The target was a DUF2690 domain-containing protein from Streptomyces albireticuli. Its binding site was a stretch of beta strands and neighbouring loops, with a mix of hydrophobic, polar and charged side chains.

Target sequence: MNARRSALATATGLLVLSTAGWAPAAPAAPAPKALVTCEGASCDGADPNQTGCASGRATTLESKSYLGRTIRLRYNPDCRAAWAQLTEGKPGDDALVQDDQGLTYHRSISSGTDTYSPMVSNKDPRKARACVTVPGSGQSCTGYH

The starting design was a 68-residue minibinder that met this site mainly through a short strand and its first helix.

Starting sequence: QEASDFYYKMRMPPGADPKKYDEFYVEVVDKVAKKFGGKKLTKEEQKEAEKYYKEMQEKAEKYFKEQQ

A script made each candidate by replacing residues in the incumbent, the best design so far. All structures and binding effects here were computed, and would need confirming by experiment.

## Candidate 1: A33→Y

Binder A33, in the first helix, rested against target P135. Swapping in tyrosine was predicted to make a stronger binder, and this candidate became the incumbent. Y33 touched the same proline, so the gain may have come from an aromatic ring covering it more fully than a methyl group could.

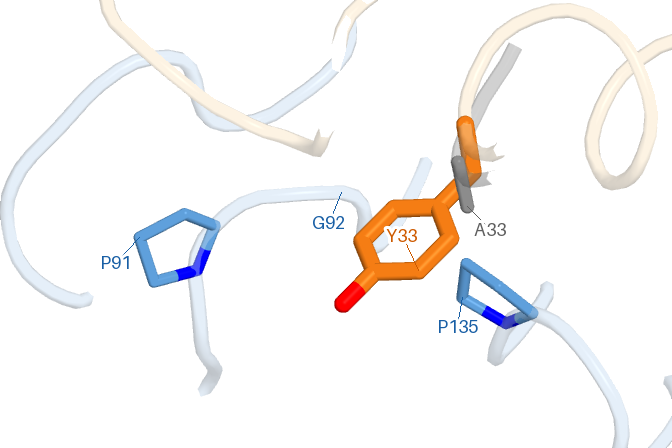
A33→Y beside target P91, G92 and P135, with the old side chain in gray, the new one in orange and target residues in blue. The close-ups each come from a single predicted structure, whose polar contacts are dashed; some don't hold up in repeat predictions, and the text doesn't count them.

## Candidate 2: V26→A

In the same helix, binder V26 sat against target T133 and Q139. With alanine there, modelled binding deteriorated, and the incumbent stayed. A26 touched target G138 instead. The smaller side chain probably left the space underfilled, and new contacts elsewhere did not make up for it.

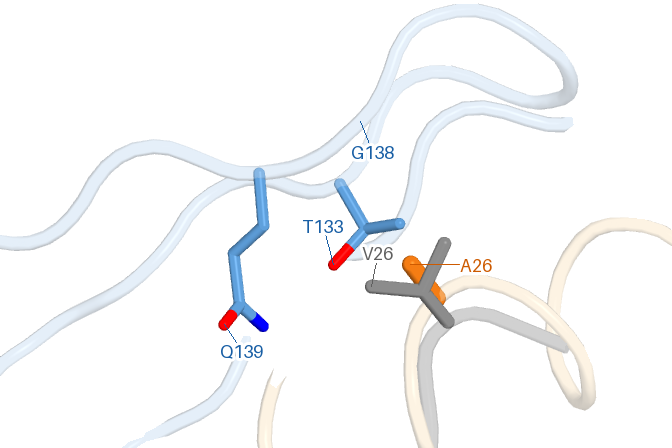
V26→A with target T133, G138 and Q139.

## Candidate 3: V26→L

Leucine was next to replace the valine lying against target T133 and Q139. The prediction was that it greatly weakened binding, so valine was kept. The binder could no longer be placed reliably on the target. Taken with the alanine result, this suggested a snug space suited to valine's size and shape.

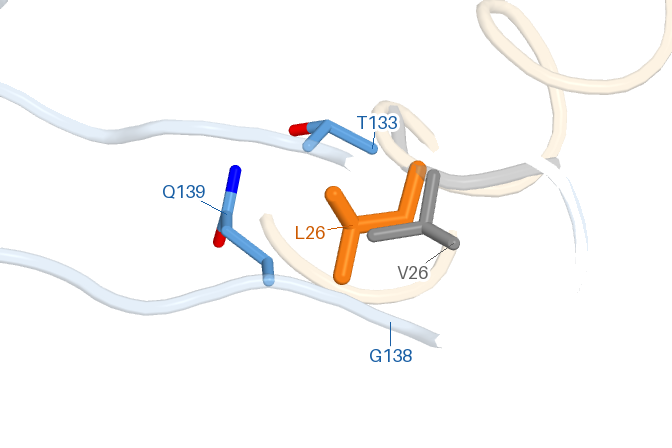
V26→L overlaid on the earlier design's pose, with target T133, G138 and Q139.

## Candidate 4: V29→Y

One helical turn along, binder V29 contacted target D94 and T133. Relative to the incumbent, the tyrosine version was expected to bind about the same, and it was not adopted. Y29 kept both contacts, reached target S108 and P135, and hydrogen-bonded to the backbone of target G92. However, binder Y25 lost its packing against target H106, which may have offset the gains.

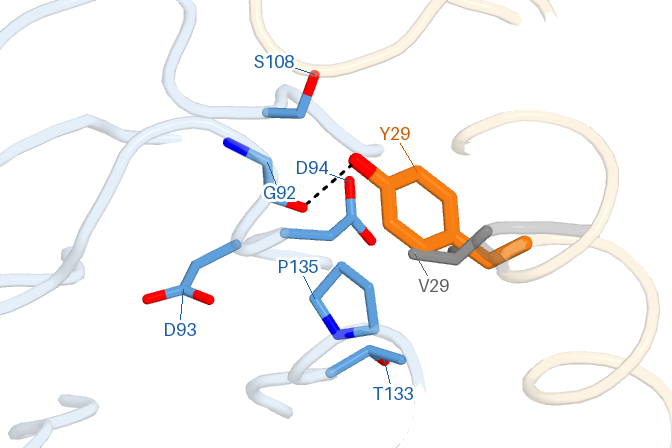
V29→Y among target G92, D94, S108, T133 and P135.

## Candidate 5: R11→L and K40→F

Binder R11, in the strand, leaned on target L103, while binder K40, in a loop, touched target S111 and shared a backbone hydrogen bond with S110. Swapping in leucine and phenylalanine left a far weaker predicted binder, and both were dropped. No dependable bound structure emerged. Hydrophobic groups may have suited these sites poorly, but neither replacement was tested alone.

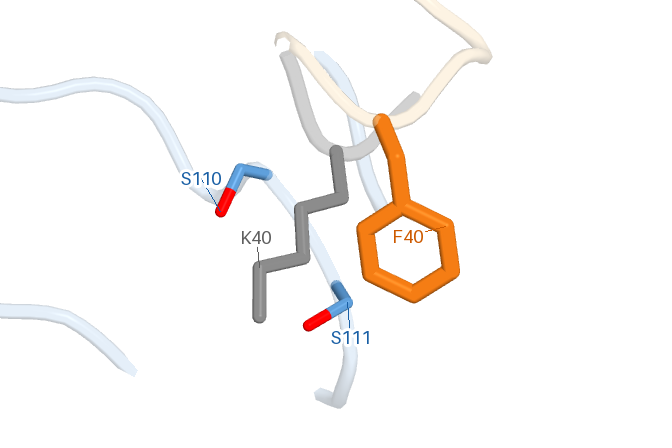
K40→F overlaid on the earlier design's pose, with target S110 and S111.

## Candidate 6: K9→M

Binder K9 lay in the strand against target Y105. With methionine, computed binding remained essentially unchanged, and lysine stayed. M9 touched target L103 as well as Y105, while binder Y8 lost its contacts with target H106. Both lysine and methionine have long, flexible chains, which plausibly served equally well against the ring.

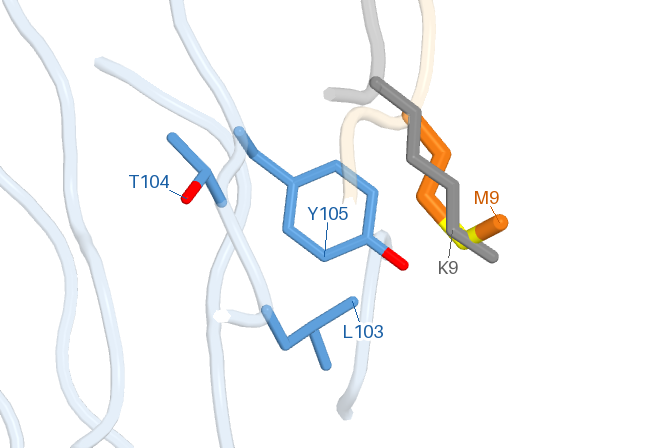
K9→M alongside target L103, T104 and Y105.

## Candidate 7: M10→G

Binder M10 paired with target T104 through a backbone hydrogen bond, as neighbouring strands do in a sheet. Glycine was predicted to weaken binding and was not kept. G10 only grazed T104. Glycine can form the same bond, but its flexibility and lack of a side chain probably loosened the strand.

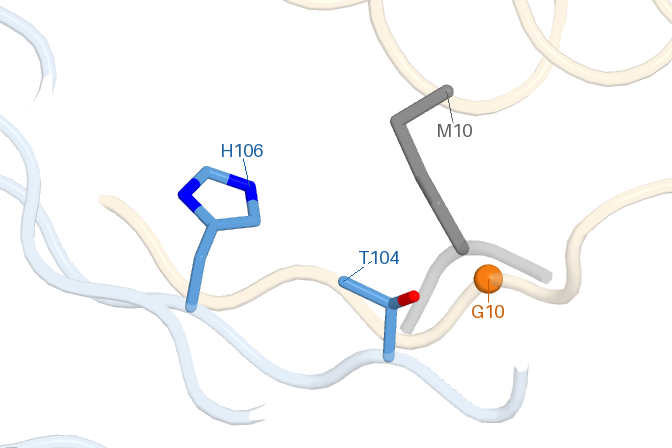
M10→G with target T104 and H106.

## Candidate 8: P18→E

Binder P18, early in the first helix, had no consistent contact with the target. Relative to the incumbent, the glutamate version was expected to bind far better, and it took over. E18 packed against target R129 and Y144, forming a salt bridge with the arginine and a hydrogen bond with the tyrosine. An idle position had apparently become an anchor, outweighing the loss of binder Y8's contacts with target H106.

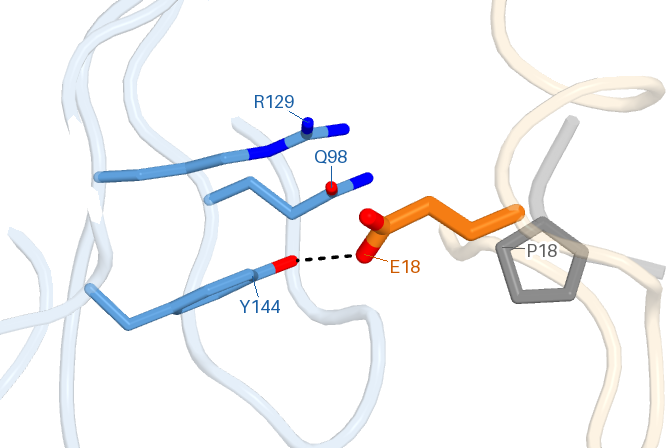
P18→E with target Q98, R129 and Y144.

## Candidate 9: M10→N and R11→Q

In the new incumbent, binder M10 touched target T104 and H106 and retained its backbone bond to T104, while binder R11 hydrogen-bonded to the backbone of target Q101. Swapping in asparagine and glutamine gave a stronger predicted binder, and both were carried forward.

Both existing hydrogen bonds survived. N10 added one to target H106, Q11 settled against target G102, and binder Y8 regained its contacts with H106. Better pairing along the strand was a likely explanation, though the credit could not be divided between the replacements.

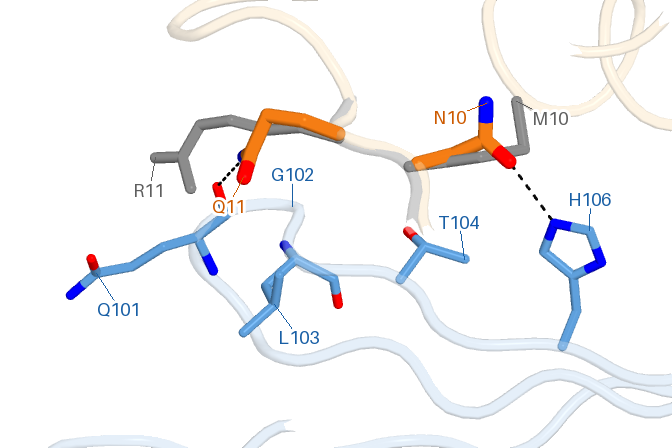
M10→N and R11→Q along target Q101, G102, L103, T104 and H106.

## Candidate 10: Y7→S

Just before the strand, binder Y7 hydrogen-bonded to target D47 and R107 and lay against R107 and P118. With serine, modelled binding declined, so tyrosine stayed. S7 kept only the P118 contact, and binder D5 lost its salt bridge to target R107. Serine also carries a hydroxyl, but presumably lacked the ring's reach and broad surface.

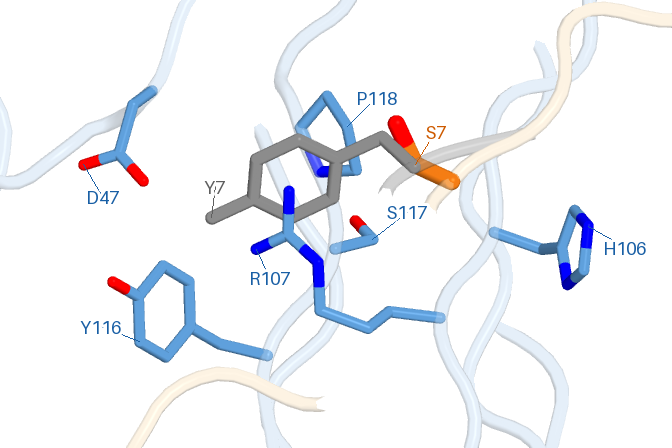
Y7→S near target D47, R107, Y116 and P118.

## Candidate 11: Y8→L and K39→A

Binder Y8, in the strand, held target H106 through packing and a backbone hydrogen bond, whereas binder K39, in a loop, merely brushed target S110. The pair of replacements was predicted to weaken binding sharply and was discarded. The modelling did not settle on a bound arrangement. Losing Y8's ring seemed the likelier cause, but K39→A could not be ruled out.

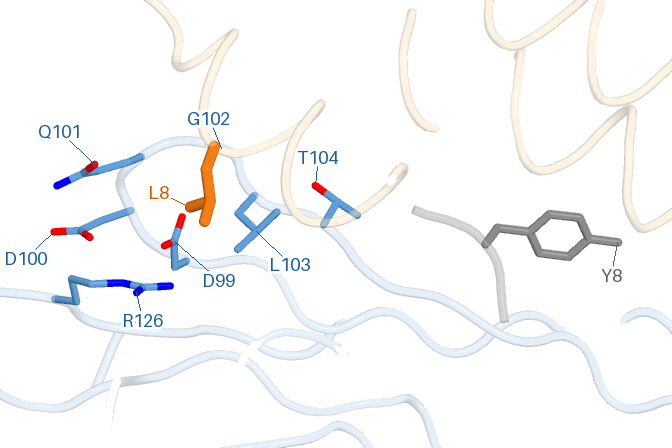
Y8→L overlaid on the earlier design's pose, with target D99 through T104 and R126.

## Candidate 12: K9→P and Y33→D

Binder K9 now touched target L103 and Y105, and binder Y33 covered target G92 and P135. Relative to the incumbent, this candidate was expected to bind far worse, and it went no further. Its placement was too uncertain to read contacts from. Either replacement could have been responsible: proline tends to disrupt strands, and aspartate put a charge where a ring had met a largely nonpolar patch.

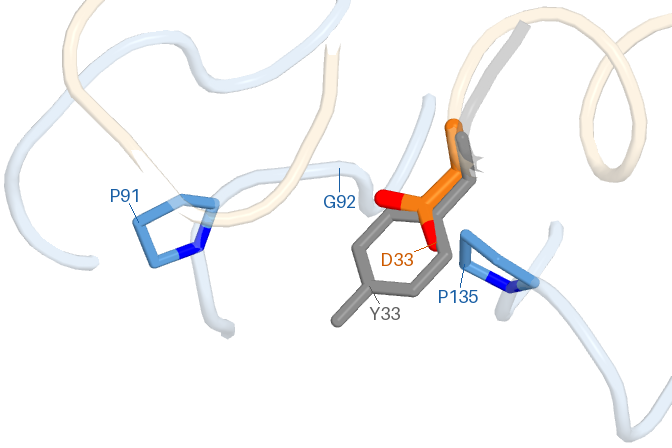
Y33→D with target P91, G92 and P135.

## Candidate 13: Y33→V

This time the binder's ring over target G92 and P135 was replaced on its own. Swapping in valine produced a much weaker predicted binder, so Y33 remained. There was no trustworthy model of the complex. Lost bulk alone seemed an incomplete explanation, since the smaller alanine had been tolerated. Valine branches close to the backbone and may have fitted this part of the helix badly.

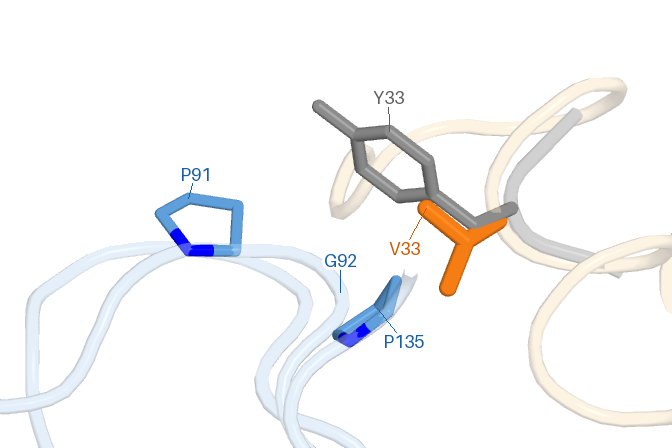
Y33→V overlaid on the earlier design's pose, with target P91, G92 and P135.

## Candidate 14: E18→M

Binder E18 made a salt bridge to target R129 and a hydrogen bond to target Y144. With methionine, computed binding deteriorated steeply, and the incumbent stood. M18 left both partners for target Q98, and the distant salt bridge between binder D5 and target R107 also vanished. Methionine has similar reach but no charge, which pointed to the carboxylate as the important feature.

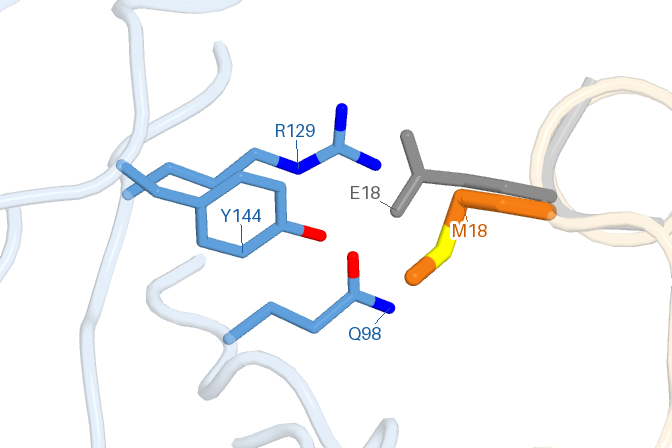
E18→M with target Q98, R129 and Y144.

## Candidate 15: E18→D

Aspartate kept the charge that binder E18 presented to target R129 and Y144, on a chain one carbon shorter. The prediction was for much weaker binding, and glutamate was retained. No reliable binding position was found. Reach probably mattered alongside charge, though the contacts did not explain why so small a change unsettled the whole complex.

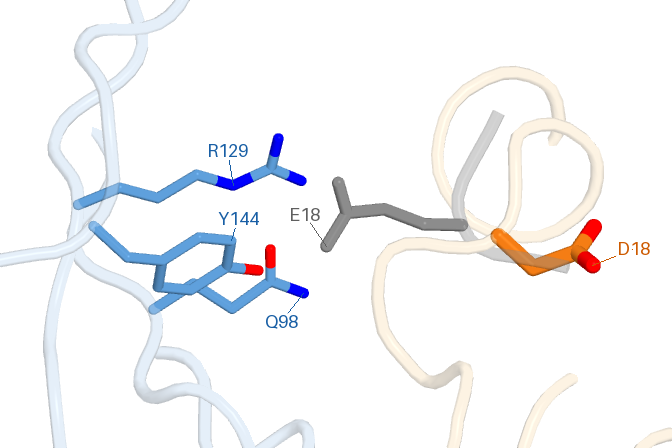
E18→D with target Q98, R129 and Y144.

## Candidate 16: D22→P

Binder D22, in the first helix, formed a second salt bridge to target R129 and touched target Q139. Relative to the incumbent, the proline version was expected to bind far worse and was set aside. Its bound structure was uncertain. Proline removed the charge and, lacking a backbone NH, probably distorted the helix too.

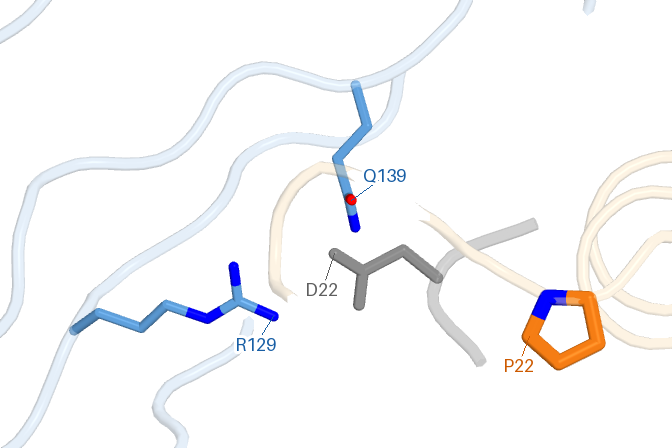
D22→P overlaid on the earlier design's pose, with target R129 and Q139.

## Candidate 17: D5→E and E18→Y

Binder D5, in the opening loop, made a salt bridge with target R107, while binder E18 engaged target R129 and Y144. Swapping in glutamate and tyrosine left a far weaker binder in the prediction, and neither was kept. The complex could not be modelled with confidence. The other results at position 18 made E18→Y the main suspect, although D5→E was never isolated.

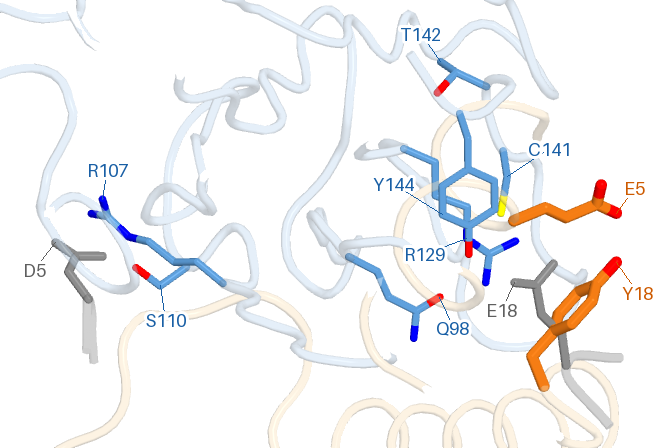
D5→E and E18→Y overlaid on the earlier design's pose, with target residues including Q98, R107, R129 and Y144.

## The interface as a whole

The best design was candidate 9, carrying M10→N, R11→Q, P18→E and A33→Y. It was predicted to bind far better than the starting design, with a confidently modelled interface.

Final sequence: QEASDFYYKNQMPPGADEKKYDEFYVEVVDKVYKKFGGKKLTKEEQKEAEKYYKEMQEKAEKYFKEQQ

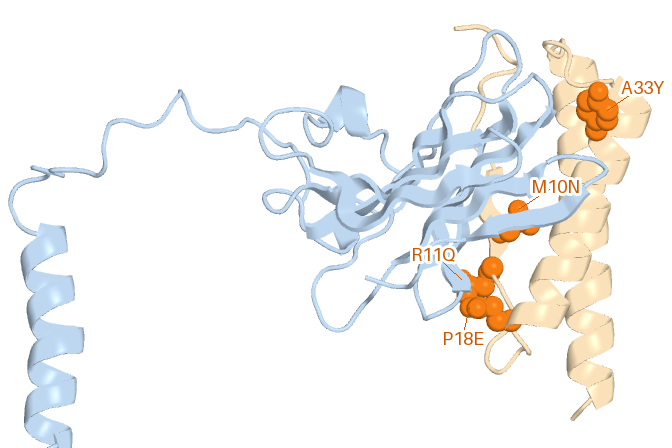
The final complex, with the target in pale blue, the binder in pale orange and the side chains changed from the start as orange spheres.

Along the binder's helix, the predictions favored glutamate at 18, with the charge and length to engage target R129 and Y144, supported by aspartate at 22. They preferred a compact valine at 26 against target T133 and Q139, and tyrosine at 33 over target G92 and P135. Binder Y25 contacted target D94, L96 and H106, but was never varied.

Around the binder's strand, they favored backbone pairing with target G102, T104 and H106, the neutral polar pair N10 and Q11, and tyrosine at 7 reaching target D47 and R107. The case for keeping binder Y8 was less direct. Positions 9 and 29 accepted methionine and tyrosine respectively, although the added contacts brought no predicted gain.

The changes to avoid, by these predictions, were shortening or neutralizing E18, resizing V26, removing the rings at 7 or 33, and putting glycine in the strand or proline within the helix.